User: The target is a type II toxin-antitoxin system RelE/ParE family toxin from Hyphomicrobiales.

Target sequence: MHIVYTRRALDHLATHAAAIARDNPGAAREQVARIRRSINQLATFPDMGRPGRIEGTRELAAPRTQFVIVYRTEPQRVVILRVLHGRQKYP

Starting binder: MSEEDREVVKEFARYMVRLLEKAIKEGINEKKAKKVIKRLKKRFDKVPEAAKKEVERFIEVFEILVQLAEGNEEALRSAVEVLIRRLKEFIEQ

Here is the predicted structure of the unmutated complex.
Amino acid sequence: MHIVYTRRALDHLATHAAAIARDNPGAAREQVARIRRSINQLATFPDMGRPGRIEGTRELAAPRTQFVIVYRTEPQRVVILRVLHGRQKYP
Amino acid sequence: MSEEDREVVKEFARYMVRLLEKAIKEGINEKKAKKVIKRLKKRFDKVPEAAKKEVERFIEVFEILVQLAEGNEEALRSAVEVLIRRLKEFIEQ
């Protein structure tokens, strides 16, 4: 399956990248690698996340991070909707 | 950070926007993104120490977004467009 990012998901990632780089630059690359690996697994295993808070979405916690990936599956692609840190509020 | 130091950071952000906009126009891919990073790091060496921490953060965010978009040119283009918008917002502050 093909991975597509919404603008909102990319804005979330840019914000998180800036915060990680500010607080712990040495850890930034490893946390991003974990997030990327989790997202890429959804291309093969789109159902591995749990049903999300928003109807029609799923949520996957990126292992050994504090990030949750909110996504939906479409016939030929997985759409990454948000990347949330810790207890960020949504919908 | 002083007003003078903030202006140095803004100048770097403007340079970064110029490089990224050129790369978008030419059709950005992973190889071009890595070349832009290399050019940014060369200019970074000349940044005054008082501004290095903030400038380094901009470069790190770009590196992280390139890592995220590995193997996905559509994601890379979109991430660079997001980064350009955020840099322009910083410049306008």

Advisor: Every structure and binding outcome here is a prediction from modelling, not a measurement.

User: What is your verdict on the binder swap E74→I: a help, a hindrance, or neither?

Advisor: A major predicted hindrance. E74, in the binder's fourth helix, hydrogen-bonds to the target's H2. Isoleucine's side chain cannot do that, and the variant has no reliable bound arrangement. A polar group may matter here, though one bond hardly explains so large a drop.

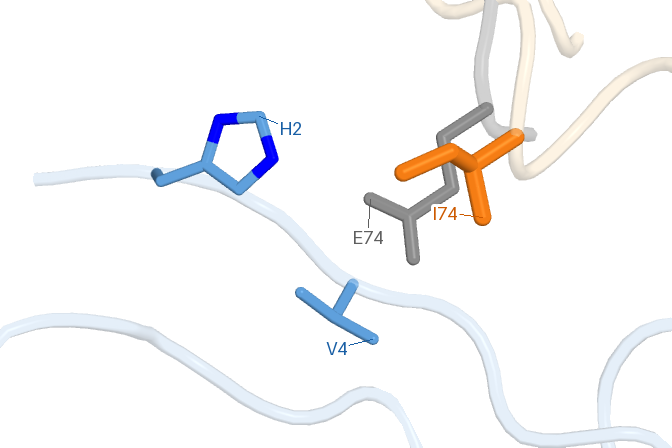
E74→I beside the target's H2 and V4, with the old side chain gray, the new one orange and target residues blue. Dashes in these pictures mark polar contacts in a single prediction; the text goes by what most predictions agree on, which may be fewer bonds.

User: What is the expected affinity change for V82→D?

Advisor: A large expected decrease. V82, also in helix 4, rests against the target's L10 and D11. With aspartate, the model cannot place the binder with confidence. A negative charge is probably unwelcome between a greasy leucine and another acid.

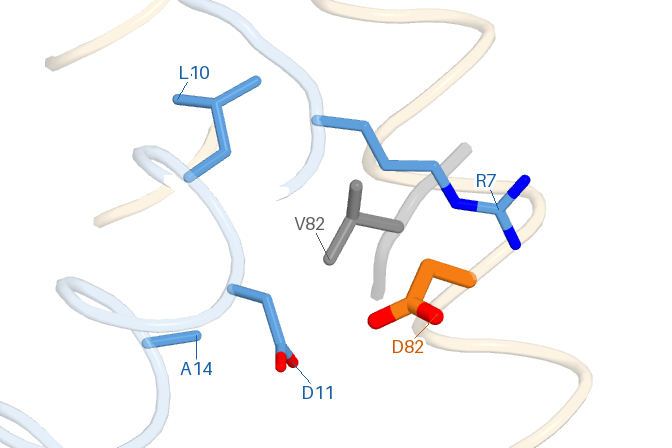
V82→D with the target's R7, L10, D11 and A14.

User: How does L65→G change affinity?

Advisor: It probably lowers it sharply. L65, in helix 3, touches the target's A14, and the glycine variant yields no trustworthy complex. Glycine removes the nonpolar side chain and tends to loosen helices, so both effects may contribute.

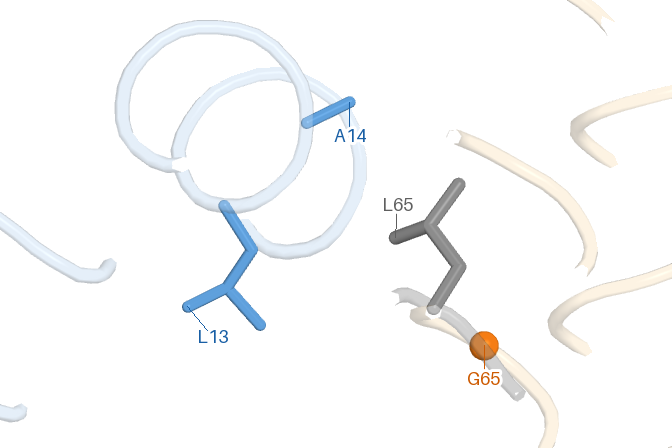
L65→G with the target's L13 and A14.

User: E60→P: keep or toss?

Advisor: Predicted binding is about the same, so the start remains the running best. E60, in helix 3, leans on the target's A21, which proline only grazes. Elsewhere, the binder's R86 gains a hydrogen bond to the backbone of the target's D11. Proline usually strains a helix, but no net cost shows here.

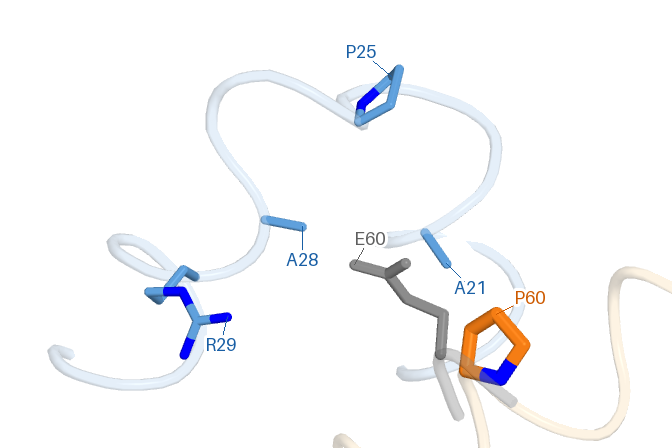
E60→P with the target's A21, P25, A28 and R29.

User: Does R85→Y help or hurt?

Advisor: Neither, in the model. R85, in helix 4, forms a salt bridge with the target's D11 but also lies against the like-charged R7. Tyrosine keeps neither contact, so the lost attraction and relieved repulsion may cancel. The binder's E60 also leaves the target's A21, while its I64 and A79 gain packing.

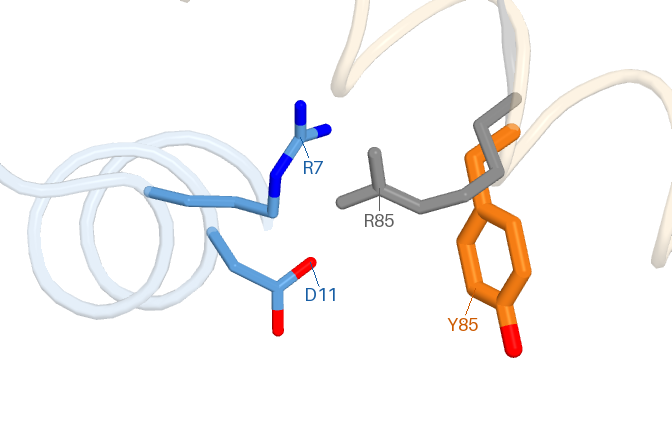
R85→Y with the target's R7 and D11.

User: Should R86→K be considered a gain-of-binding variant?

Advisor: No, it is predicted to lose a great deal of binding. R86, in helix 4, sits against the target's A14 and hydrogen-bonds to T15. Lysine keeps both contacts and adds a salt bridge to D11, although the binder's E63 loses its bridge to the target's R29. These contacts do not account for the size of the loss.

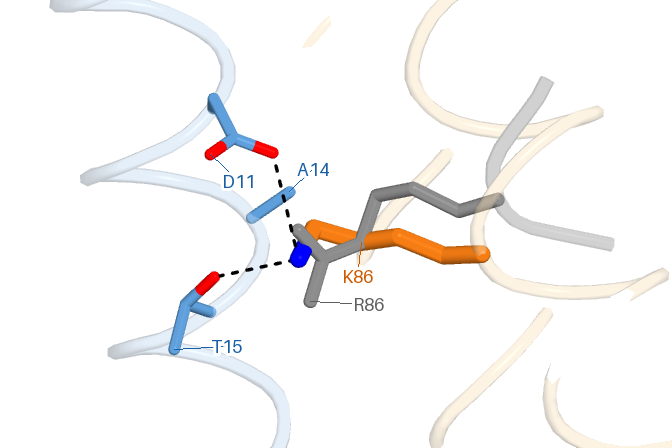
R86→K with the target's D11, A14 and T15.

User: Is E70→A a help, a hindrance, or neither?

Advisor: A predicted hindrance. E70, in the loop between helices 3 and 4, forms a salt bridge with the target's R36, which alanine scarcely reaches. The swap removes both charge and bulk, so it does not show which matters.

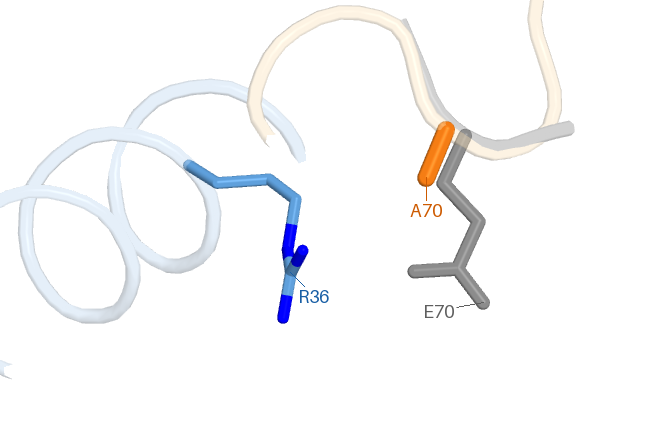
E70→A with the target's R36.

User: What affinity change is expected for R57→A?

Advisor: A predicted increase, making this the running best. R57, in helix 3, presses against the target's R22, placing two positive charges together. Alanine makes no lasting contact, so the benefit plausibly comes from removing repulsion. The binder's A79 also settles against the target's L10, while its R85 stops packing against the target's R7.

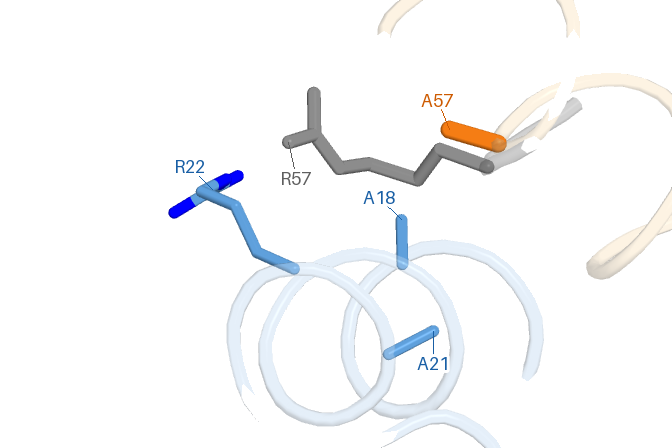
R57→A with the target's A18, A21 and R22.

User: What does A75→L do to affinity?

Advisor: It probably raises it, and the swap joins R57→A in the running best. A75, in helix 4, touches only the target's Y5, whereas leucine reaches both Y5 and L10, likely covering more nonpolar surface. The binder's N72 loses a hydrogen bond to the target's I3 backbone, while its E60 and Q67 gain contacts with the target's P25 and R29, respectively.

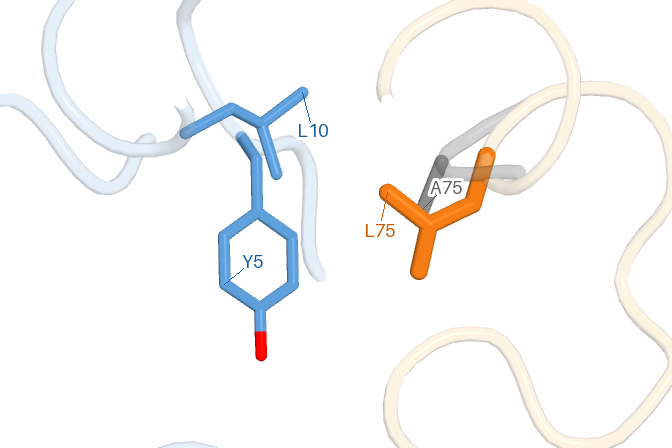
A75→L with the target's Y5 and L10.

User: Keep or toss R86→Y?

Advisor: Toss; predicted binding is much worse. In the running best, R86 bridges to the target's D11, lies against A14 and T15, and hydrogen-bonds to T15. Tyrosine gives up all of that and touches only A18. A neutral ring seems a poor substitute for arginine's long reach and branched, charged tip.

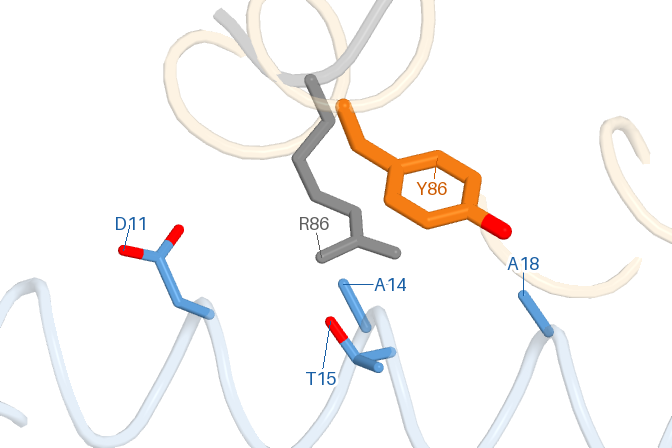
R86→Y with the target's D11, A14, T15 and A18.

User: Does R86→W help or hurt?

Advisor: It is predicted to hurt, though less than tyrosine. Tryptophan keeps a hydrogen bond to the target's T15 and touches A18, but loses the D11 bridge and the packing on A14 and T15. New contacts from the binder's E54 and A57 around the target's R22 may soften the loss. Since lysine also fares badly, the preference appears to be for arginine itself, beyond its charge.

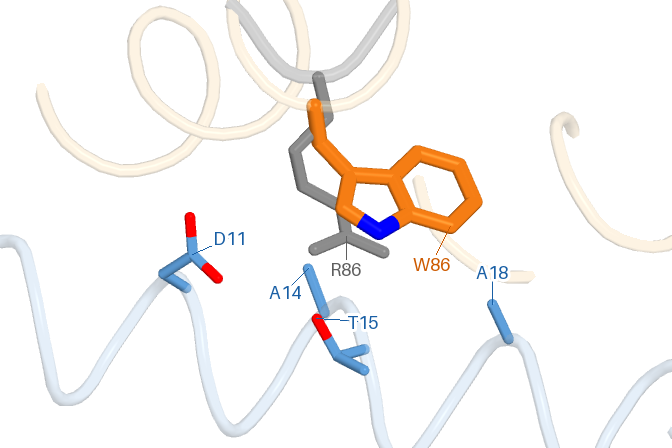
R86→W with the target's D11, A14, T15 and A18.

User: Does L68→D count as a gain-of-binding variant?

Advisor: No, the model predicts a heavy loss. L68, late in helix 3, nestles among the target's Y5, L13 and R36, with a backbone hydrogen bond to R36. The aspartate variant finds no convincing binding position. Even with an arginine nearby, burying a charge in this largely nonpolar site is probably costly.

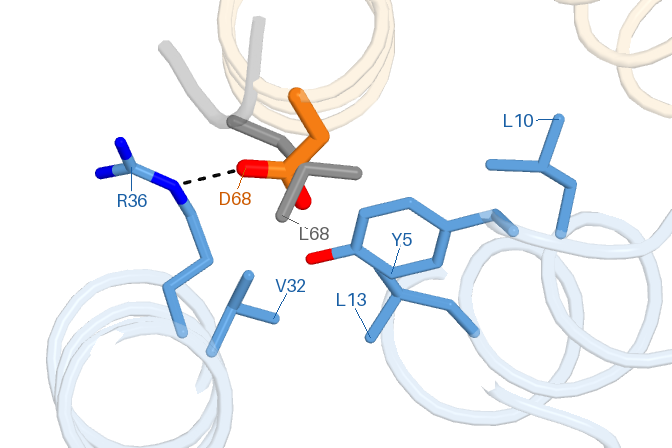
L68→D with the target's Y5, L10, L13, V32 and R36.

User: What is your verdict on R85→K?

Advisor: Little predicted effect either way. By now R85 merely sits near the target's like-charged R7, and lysine has no persistent target contact. The binder's Q67 gains a backbone hydrogen bond to the target's R36. With tyrosine also neutral, position 85 seems to contribute little overall.

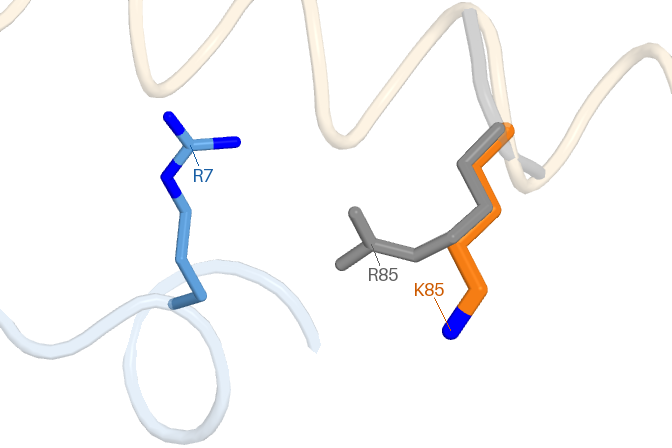
R85→K with the target's R7.

User: What is the expected affinity change for E70→I?

Advisor: None to speak of is expected. E70 lies against the target's R36 and bridges to it, while isoleucine hardly brushes it. Meanwhile, the binder's Q67 trades a hydrogen bond to the target's R29 for a backbone one to R36, and its R85 moves from the target's R7 to a bridge with D11. These shifts may compensate. Alanine's penalty came on the starting design, so the comparison is imperfect, but the E70 bridge looks dispensable here.

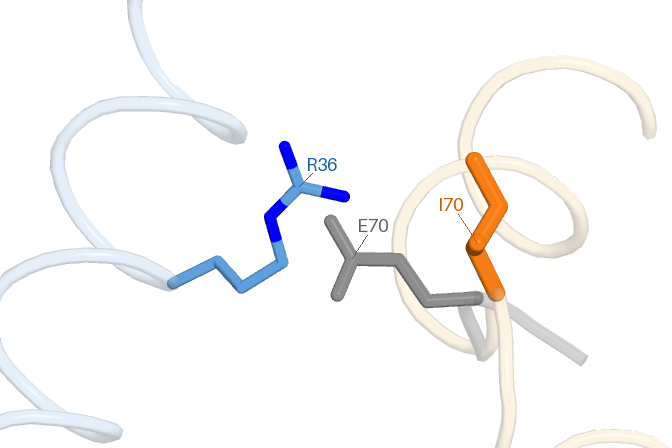
E70→I with the target's R36.

User: How does E81→N change affinity?

Advisor: It probably lowers it. E81, in helix 4, forms a salt bridge with the target's R7. The shorter, uncharged asparagine holds no contact, and the binder's Q67 loses its hydrogen bond to the target's R29. The missing charge pair is the likeliest cause.

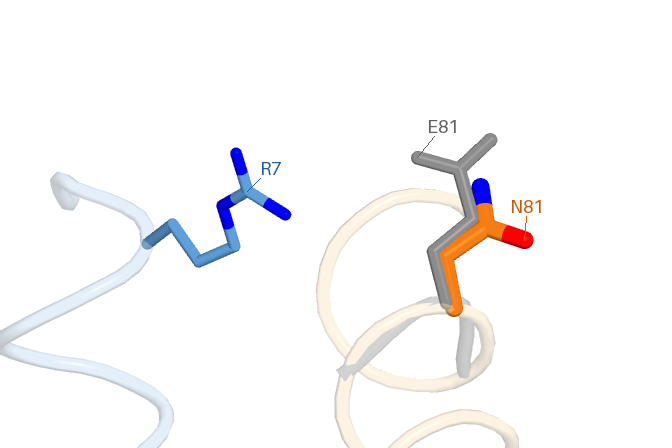
E81→N with the target's R7.

User: L65→F: keep or toss?

Advisor: Keep; predicted binding improves, and this becomes the running best. L65 no longer touches the target consistently, but phenylalanine reaches the target's L10 and A14. Together with the glycine result, this suggests the site rewards nonpolar bulk. The binder's K53 and R86 gain contacts with the target's R22 and D11 backbone, respectively, while its E60 and Q67 lose theirs with the target's P25 and R29.

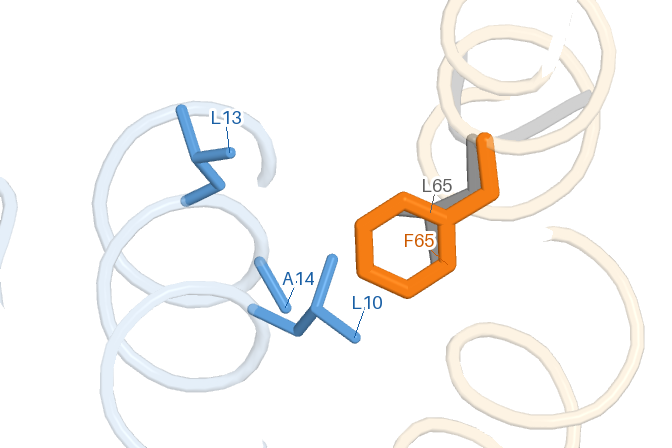
L65→F with the target's L10, L13 and A14.

User: Does E60→Y help or hurt?

Advisor: The prediction is that it hurts. E60 now touches the target's A21 and R29 and forms a salt bridge with R29. Tyrosine spreads over A21, P25, A28 and R29 and hydrogen-bonds to the P25 backbone. However, the bridge goes, and the binder's E63 and I64 lose packing on the target's R29 and A28, respectively. The ring may crowd out its neighbours. The bridge may matter too, since it was absent when proline was tolerated here.

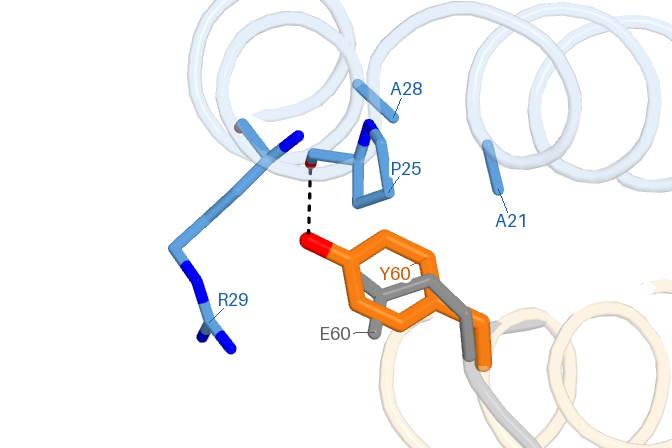
E60→Y with the target's A21, P25, A28 and R29.

User: Which design is best overall?

Advisor: R57→A + L65→F + A75→L, which is predicted to bind far better than the start, with a confidently modelled interface.

Final binder: MSEEDREVVKEFARYMVRLLEKAIKEGINEKKAKKVIKRLKKRFDKVPEAAKKEVEAFIEVFEIFVQLAEGNEELLRSAVEVLIRRLKEFIEQ

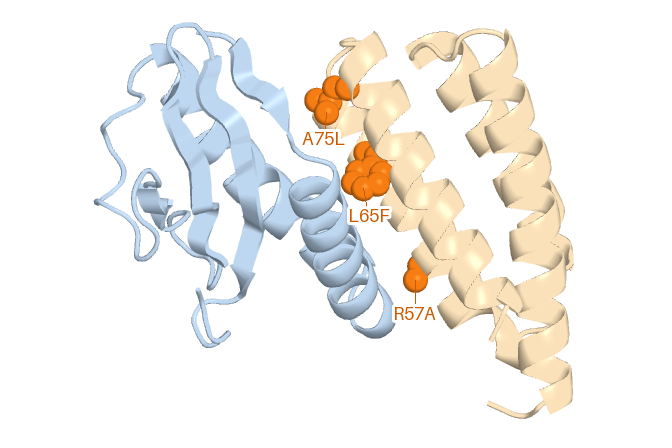
The whole final complex, with the target pale blue, the binder pale orange and side chains that differ from the start as orange spheres.

User: What does this target want from a binder?

Advisor: The predictions favor a nonpolar centre on binder helices 3 and 4. F65, L68, L75 and V82 cover the target's Y5, L10 and A14, with gains from larger side chains at 65 and 75. The binder's V61 and I64 extend that surface, though neither is varied here.

Around it, they favor arginine at binder position 86 for the target's D11 and T15, and glutamate at 81 and 60 for the target's R7 and R29. Glutamate at 74 is also preferred to isoleucine, although it has no steady contact in the final model. Position 85 is tolerant, and 70 accepts glutamate or isoleucine.

They argue against aspartate at 68 or 82, glycine at 65, alanine at 70, tyrosine at 60, and lysine or the aromatics tried at 86. At 57, facing the target's R22, they favor a small neutral side chain over another arginine.